Researcher: The target is an acyl-CoA thioesterase from an Actinomycetota bacterium, possibly just one domain of it, and the binder is a 63-residue minibinder.

Target: MYVARVALRWSDMDALGHINNSEYLRYLEQARIEFLADAAAAGVRREAGLLVARHEVDYRKPMPYRREPVEIATWVDKIGTTSFTFGHEVIADEVVHARARTVIVCIDEQSRPTPVPTSLRKHLEGFTR

Starting design: SRVYRAIIELEPVDGNVYKMRVRVYLFDEDGKLLSAKEKISTGPSATIHRDNGEIWTINLRGV

A model of the two together, with the target as the first chain:
Amino acid sequence: MYVARVALRWSDMDALGHINNSEYLRYLEQARIEFLADAAAAGVRREAGLLVARHEVDYRKPMPYRREPVEIATWVDKIGTTSFTFGHEVIADEVVHARARTVIVCIDEQSRPTPVPTSLRKHLEGFTR
Amino acid sequence: SRVYRAIIELEPVDGNVYKMRVRVYLFDEDGKLLSAKEKISTGPSATIHRDNGEIWTINLRGV
């Protein structure tokens, strides 16, 4: 399991006094970017474009603003031929505020699906659940 | 507590054009569906008006 720490912004709150649910997608994106940056540092080459094809997000408990970063747990649920699926949990103070699954498609220069590159596939296999 | 579930999909159309389908569901504590909203956009952004007057703006720009 991969864990990223992501800062909130006070302006992320909606009029109801909690983090607007649409802002969670930006936190999840940040966690995926950090995951991929660490993959690159471990020697994974960027050989394909990556496109979000699908998010599924369950917003379980409203999350108040807090100054401390929240934890974004990330794992790999599935590795297909041209796609792979991240699982995510948004955690603050040991409370899971949201659970997500995000399908990423590997794409070529013409934005067509292409096989998951071998180096990326091997890296992803280390984070499967 | 009530649980929102959002499902956001990108579907390719001809060439490099994508449509984005956003579905937002609200469930009560017992799992009963209380509301469902859907928006389809031809760009990377979609806006959903919630029953409480709140507006979600969803942008898919990266990984």
């Amino acid at each position: 399991m991969y864990v990223a720490r992501v800062a909130l912004r006070w302006s992320d709150m909606d009029a109801l006094g909690h983090i607007n649910n649409s802002e969670y997608l930006r936190y999840l994106e940040q966690a995926r970017i950090e995951f991929l940056a660490d993959a690159a540092a471990a020697g994974v080459r960027r050989e394909a474009g990556l496109l979000v094809a699908r998010h599924e997000v369950d917003y379980r408990k409203p999350m108040p603003y807090r100054r401390e970063p929240v934890e974004i747990a990330t794992w790999v649920d599935k590795i297909g031929t041209t796609s792979f699926t991240f699982g995510h949990e948004v955690i603050a103070d040991e409370v899971v505020h949201a659970r997500a699954r995000t399908v990423i498609v590997c794409i070529d220069e013409q934005s067509r699906p292409t096989p998951v590159p071998t180096s990326l596939r091997k890296h992803l296999e280390g984070f499967t659940r | 507590s009530r649980v929102y579930r959002a499902i956001i999909e990108l579907e390719p159309v001809d060439g490099n054009v994508y449509k984005m389908r956003v579905r937002v569901y609200l469930f009560d504590e017992d799992g009963k569906l209380l509301s469902a909203k859907e928006k389809i956009s031809t760009g990377p952004s979609a806006t959903i008006h919630r029953d409480n007057g709140e507006i979600w703006t969803i942008n898919l720009r990266g990984v």

How does the binder sit?

Modeller: All the structures and binding effects here are computed, not measured in a laboratory. The binder's first strand lies alongside a target strand, with the backbones of its Tyr4, Ala6, Ile8 and Leu10 hydrogen-bonded to the target's Tyr59, Val57, His55 and Ala53, respectively. Binder Arg5 and Glu9 form salt bridges with target Asp58 and Arg54, while binder Ile8 rests against target Leu25 and His55. Elsewhere, binder Trp56 meets target Asn21 and Tyr59. This design is the first template, meaning the best so far, on which each mutant is built.

Researcher: Do the changes Y4W, I7N, R23E and V63D make the binder bind better?

Modeller: No, it is predicted to bind worse. In the template, binder Tyr4, Ile7 and Val63 lie against target Tyr59, Glu56 and Leu50, and binder Arg23 sits near the like-charged target Arg54. The mutant has no reliable placement, so new contacts can't be read. Making two hydrophobic residues polar may contribute.

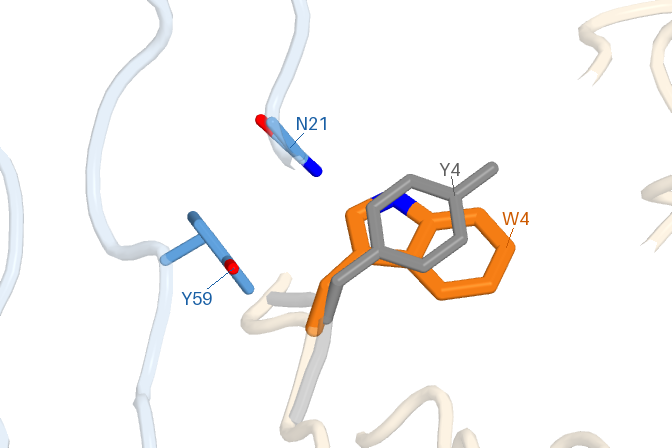
Y4W near target Asn21 and Tyr59, with the old side chain gray, the new one orange and target residues blue. Each close-up shows one of several predicted models, with close polar atoms joined by dashes; the description keeps to bonds found in a majority of the models.

Researcher: Suppose R50M is present. Does this become a poorer binder?

Modeller: No, a better one in the prediction, and it becomes the template. Neither arginine nor methionine at binder position 50 keeps in touch with the target, so the contacts don't explain the gain.

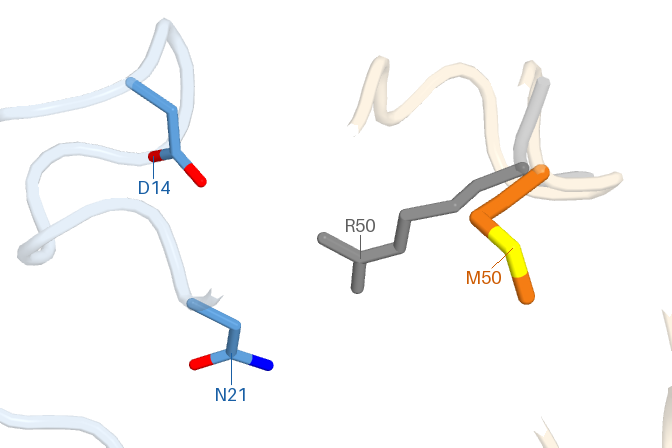
R50M, with target Asp14 and Asn21.

Researcher: How is binding affected by F27Y?

Modeller: Hardly at all, as modelled, so Phe27 stays. The change adds a hydroxyl to a ring on the binder's second strand, which has no lasting target contact in either form.

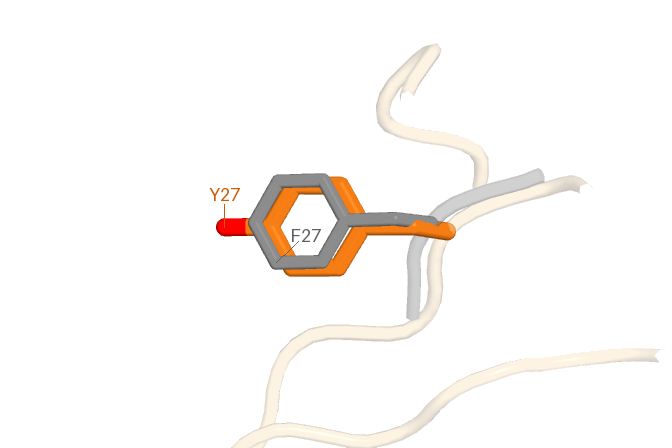
F27Y, with no target residue close enough to draw.

Researcher: Might a mutant with I7L, I8L, E9T and V63I be expected to bind more poorly?

Modeller: Yes, poorer binding is expected. Binder Leu7 still meets target Glu56, but Leu8 keeps target His55 while losing Leu25, and the neutral Thr9 gives up the salt bridge to target Arg54. Binder residue 63 moves from target Val52 to Ile33 and gains a backbone hydrogen bond to target Arg32. The losses along the strand plausibly outweigh that gain.

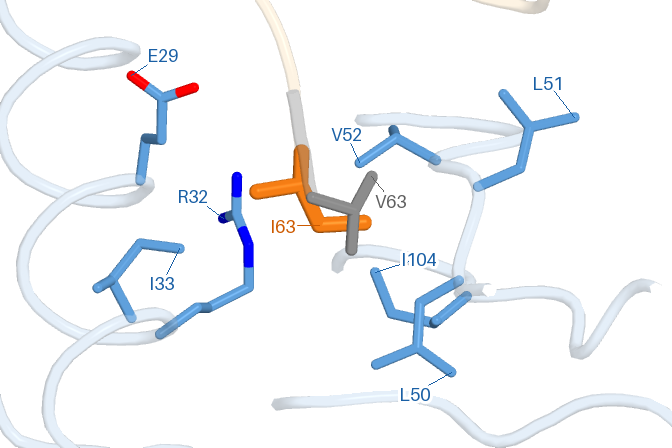
V63I among target residues including Arg32, Ile33 and Val52.

Researcher: Does A46V make this a better binder?

Modeller: No, it is predicted to be much the same, and the template keeps Ala46. Valine adds bulk on the binder's fourth strand, but neither residue engages the target consistently.

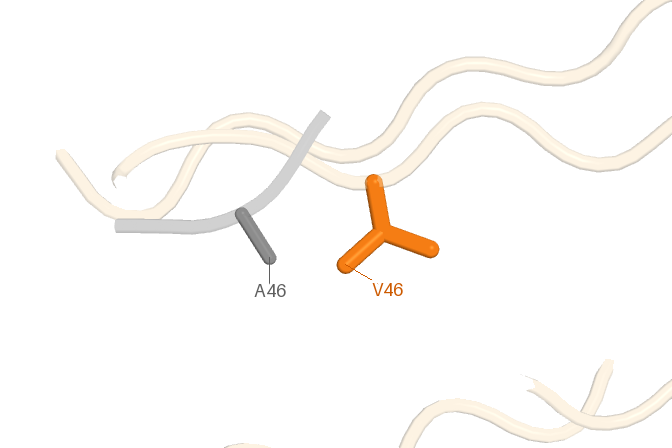
A46V, with no target residue within drawing range.

Researcher: Where should the mutant with A6E and I7K rank against the template?

Modeller: Below it in predicted binding. Binder Glu6 keeps the backbone bond to target Val57 and adds a hydrogen bond to target Tyr59, while Lys7 forms a salt bridge with target Glu56. However, Lys7 also brings positive charge near target Arg54, and binder Glu9 loses its bridge to that arginine. The new pairing may come at the old one's expense.

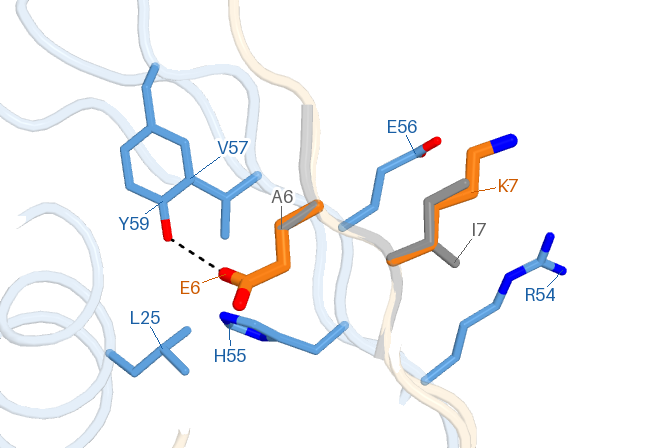
A6E and I7K, with target residues including Arg54, Glu56, Val57 and Tyr59.

Researcher: Do A6P and E9L improve binding?

Modeller: No, predicted binding is far worse, and no dependable pose emerges. Proline lacks the backbone amide hydrogen used in strand pairing, where binder Ala6 bonds to target Val57. Leucine cannot replace binder Glu9's salt bridge to target Arg54. Either could undermine the strand.

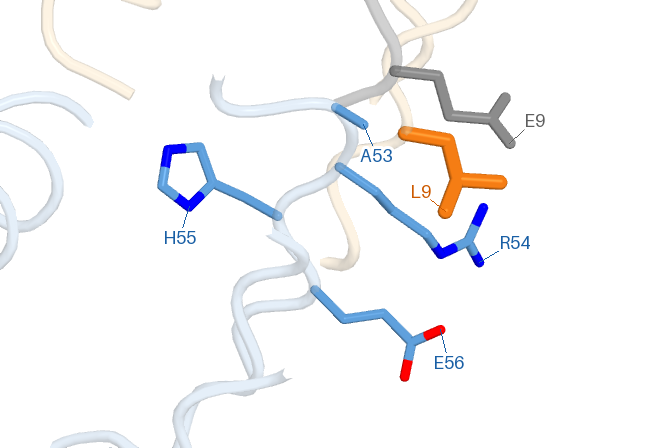
E9L laid onto the earlier design's pose, beside target Ala53, Arg54, His55 and Glu56.

Researcher: Suppose the binder carries S45F and L60V. Is it poorer for that?

Modeller: No, it is modelled as better, and both changes enter the template. Binder Leu60 only grazes target His55, whereas Val60 nestles against target Val52 and His55. Binder Val63 also gains a backbone hydrogen bond to target Arg32. Binder position 45 has no persistent contact before or after. A snugger tail could explain the gain, but neither change is tested alone.

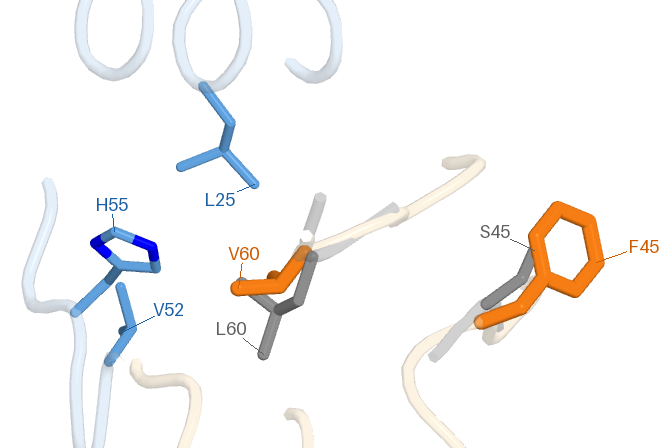
L60V and S45F, with target Leu25, Val52 and His55.

Researcher: What happens to binding with A6R, E9K, Y18F and I55T?

Modeller: It suffers badly in the prediction. The strand slips by two residues: binder Arg6 pairs with target Tyr59 instead of Val57, Ile8 pairs with target Val57 instead of His55, and Tyr4 loses its partner. Binder Lys9 puts a positive charge near target Arg54, where glutamate attracts it. Binder Phe18 only skims target Leu51, which tyrosine leans on, and Thr55 loses a faint contact with target Asn20. The charge reversal and the bulk at position 6 may both encourage the slip.

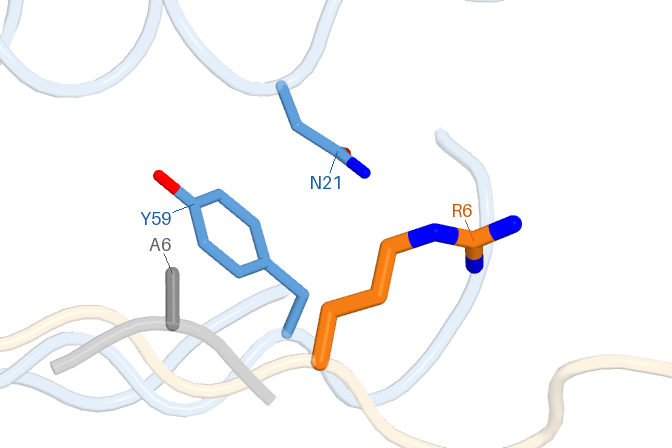
A6R near target Asn21 and Tyr59, with the old binder laid onto the new pose.

Researcher: Should we expect poorer binding from R5Y, E9D, Y18R and R23L?

Modeller: Yes, far poorer binding is expected, with no trustworthy pose. The changes remove binder Arg5's bridge to target Asp58, shorten the acid facing target Arg54, and replace the ring beside target Leu51 with a charge. Any relief from removing binder Arg23 near target Arg54 appears insufficient.

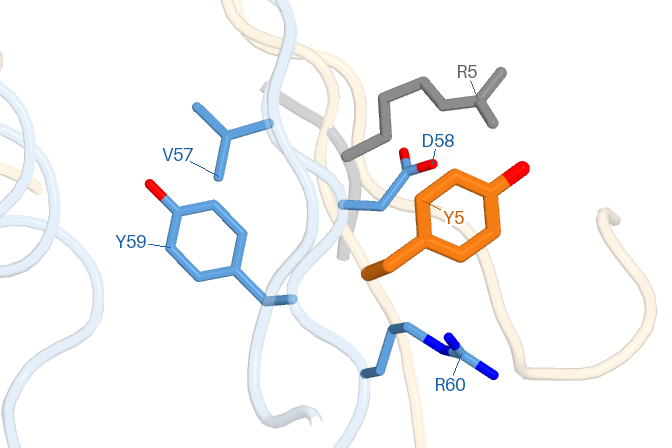
R5Y laid onto the earlier design's pose, near target Val57, Asp58, Tyr59 and Arg60.

Researcher: Do I7Q and E9I make it a better binder?

Modeller: No, a worse one by prediction. Binder Gln7 hydrogen-bonds to target Glu56, which Ile7 only brushes in this template. Binder Ile9 still lies against target Arg54 but cannot pair with its charge, and binder Val60 loses target Val52. The new hydrogen bond seems not to repay those losses.

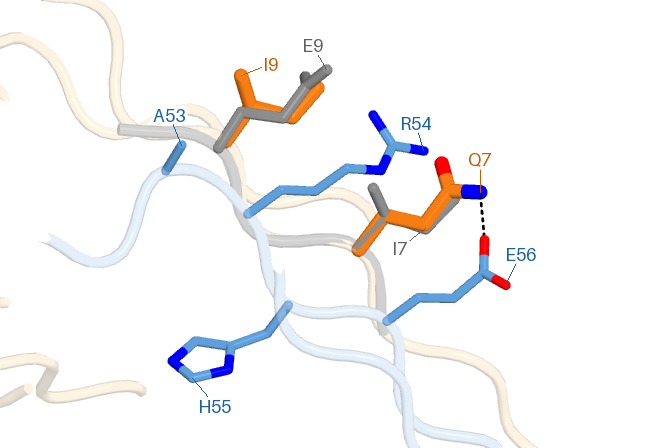
I7Q and E9I opposite target Ala53, Arg54, His55 and Glu56.

Researcher: How should R2N with I55M rank against the template?

Modeller: About level in predicted binding, so neither is kept. Binder Arg2 and Ile55 have only glancing contacts, with target Arg60 and Asn20, and their replacements have no stable ones. Binder Val60 loses target Val52 here too, so that contact looks dispensable.

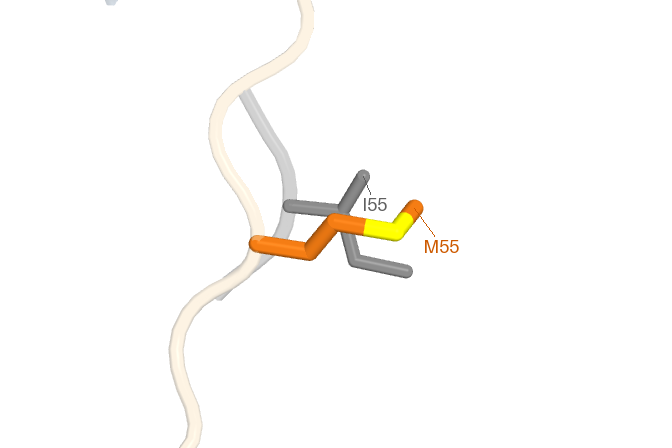
I55M, with no target residue near enough to show.

Researcher: Does binding go up with I7T, I8V, L10R and G62L?

Modeller: No, computed binding goes down. Binder Val8 keeps its backbone bond to target His55, but the shorter side chain loses the packing against target Leu25 and His55. Binder Thr7 now meets target Arg54 and Glu56, and Arg10 adds contacts with target Leu51, Val52 and Ala53. Binder Leu62, like the glycine it replaces, has little hold on the target. Lost packing at position 8 is a plausible cause, though not isolated.

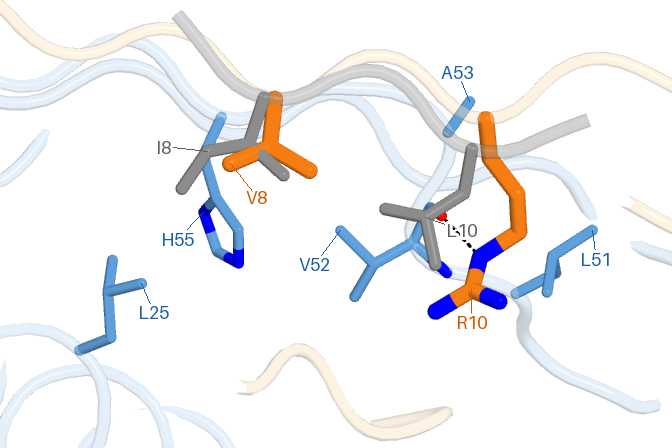
I8V and L10R, with target Leu25, Leu51, Val52, Ala53 and His55.

Researcher: Suppose Y4W, I7L, I8M and L10A are present. Would the binder be poorer?

Modeller: Yes, far poorer in the prediction, and it finds no convincing position. All four alter the binder's pairing strand, including the residues bonded to target Tyr59, His55 and Ala53. Branched residues such as isoleucine favor strand shape, so these replacements may weaken the strand as well as its fit.

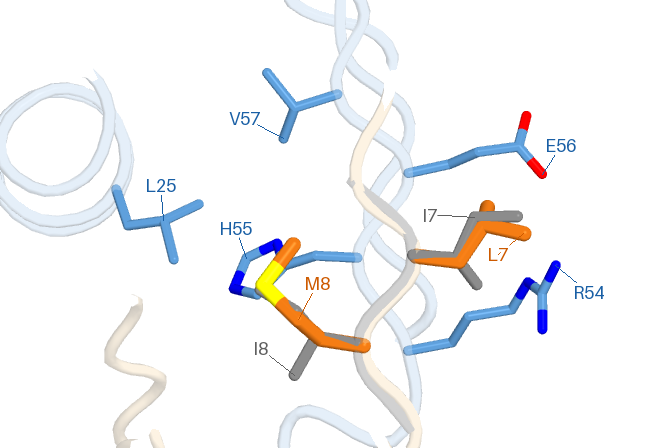
I8M and I7L, with target residues including Leu25, His55 and Glu56.

Researcher: How do N16D, K32R, S41V and A46V affect binding?

Modeller: Very positively, as modelled, and all four join the template. None of these binder positions holds a target contact before or after. Elsewhere, binder Leu10, Pro12 and Val17 settle against target Ala53, Leu51 and Ser111. Binder Tyr18 leaves target Leu51, Val60 leaves target Val52, and Arg23 no longer crowds target Arg54. This suggests an indirect effect through the binder's shape. A46V alone makes little difference on an earlier template, so it is unlikely to be the whole explanation.

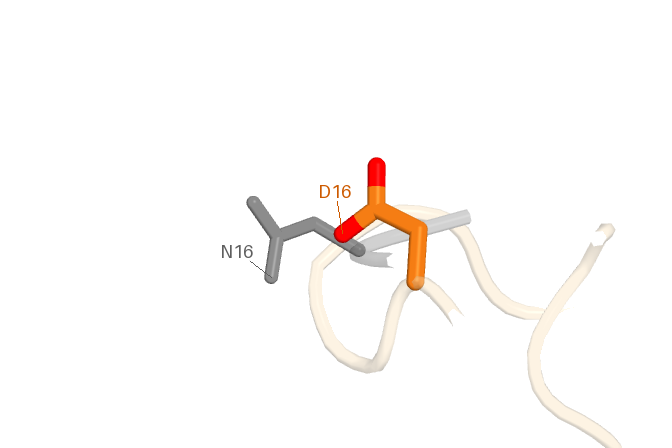
N16D, with no target residue close enough to appear.

Researcher: Might R2Q be expected to weaken binding?

Modeller: No, predicted binding is similar, and Arg2 stays. In this template, binder Arg2 hydrogen-bonds to the backbone of target Arg60 and rests on target Pro62. Glutamine keeps neither contact, which suggests they contribute little.

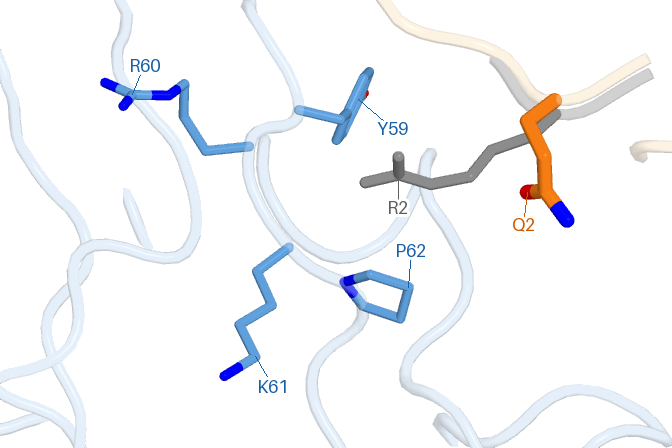
R2Q near target Tyr59, Arg60, Lys61 and Pro62.

Researcher: Do R32K and V60L make a better binder?

Modeller: No, the prediction is about the same, so the template stands. Both restore starting residues at binder positions that now lack regular target contact, although binder Val63 loses a backbone hydrogen bond to target Glu29. Neither Arg32 nor Val60 seems essential to this binder.

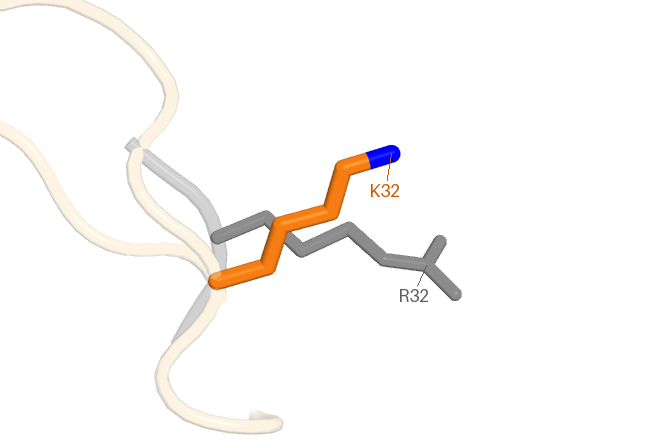
R32K, with no target residue near enough to draw.

Researcher: Where does the mutant with R5I and E9D rank?

Modeller: Below the template in modelled binding. Binder Ile5 loses the salt bridge to target Asp58 and scarcely reaches that residue. Binder Asp9 still bridges to target Arg54, though its shorter reach might give a less comfortable geometry. The pair doesn't reveal which change is responsible.

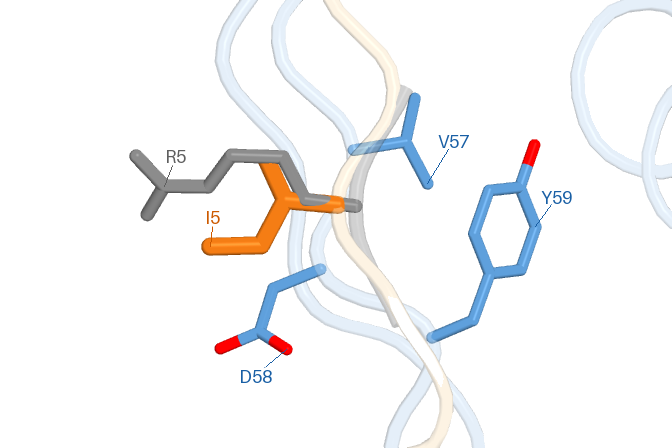
R5I beside target Val57, Asp58 and Tyr59.

Researcher: Do R5A and L10Q make it bind better?

Modeller: No, predicted binding stays about the same, and neither is adopted. Binder Ala5 also gives up the bridge to target Asp58. Binder Gln10 keeps the backbone bond to target Ala53 and trades leucine's packing for a hydrogen bond to target Val52's backbone, while binder Met20 gains contact with target Leu51. Unless those gains mask a loss, the Arg5 bridge is optional, which casts suspicion on E9D in the previous mutant.

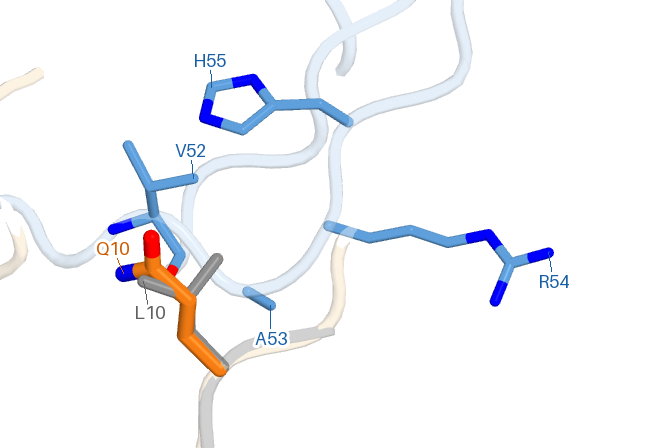
L10Q alongside target Val52, Ala53, Arg54 and His55.

Researcher: Which design is best overall?

Modeller: The template carrying N16D, K32R, S41V, S45F, A46V, R50M and L60V. It is predicted to bind far better than the starting design, with a confidently modelled interface.

Final design: SRVYRAIIELEPVDGDVYKMRVRVYLFDEDGRLLSAKEKIVTGPFVTIHMDNGEIWTINVRGV

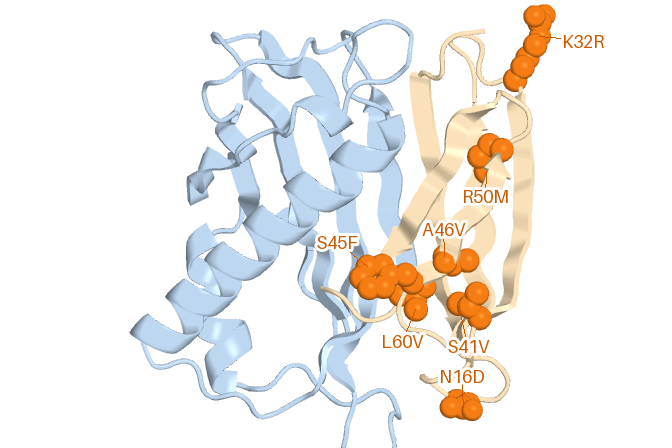
The final complex, with the target pale blue, the binder pale orange and side chains that differ from the start as orange spheres.

Researcher: What does this target want from a binder?

Modeller: The predictions favor a strand held in register, with binder residues 4, 6, 8 and 10 paired to target Tyr59, Val57, His55 and Ala53. Along it they favor tyrosine at 4, a small alanine at 6, isoleucine at 7, isoleucine at 8 to reach target Leu25, and glutamate at 9 for target Arg54. Every mutant altering those positions fares worse, though always with several changes at once. Positions 2, 5 and 10 look more tolerant.

In the best model, binder Trp56 also lays its ring against target Asn21, Ser22 and Leu25, the polar Glu54 and Asn59 hydrogen-bond to target Asn21 and Glu29, and the hydrophobic Val63 meets target Ile33, Leu36 and Leu50.

The predictions argue against proline or long charged side chains at 6, positive charge facing target Arg54, and giving up the contacts at 8 or 9 for new ones nearby. They favor keeping that strand intact and exploring the rest of the binder, where all the retained changes lie.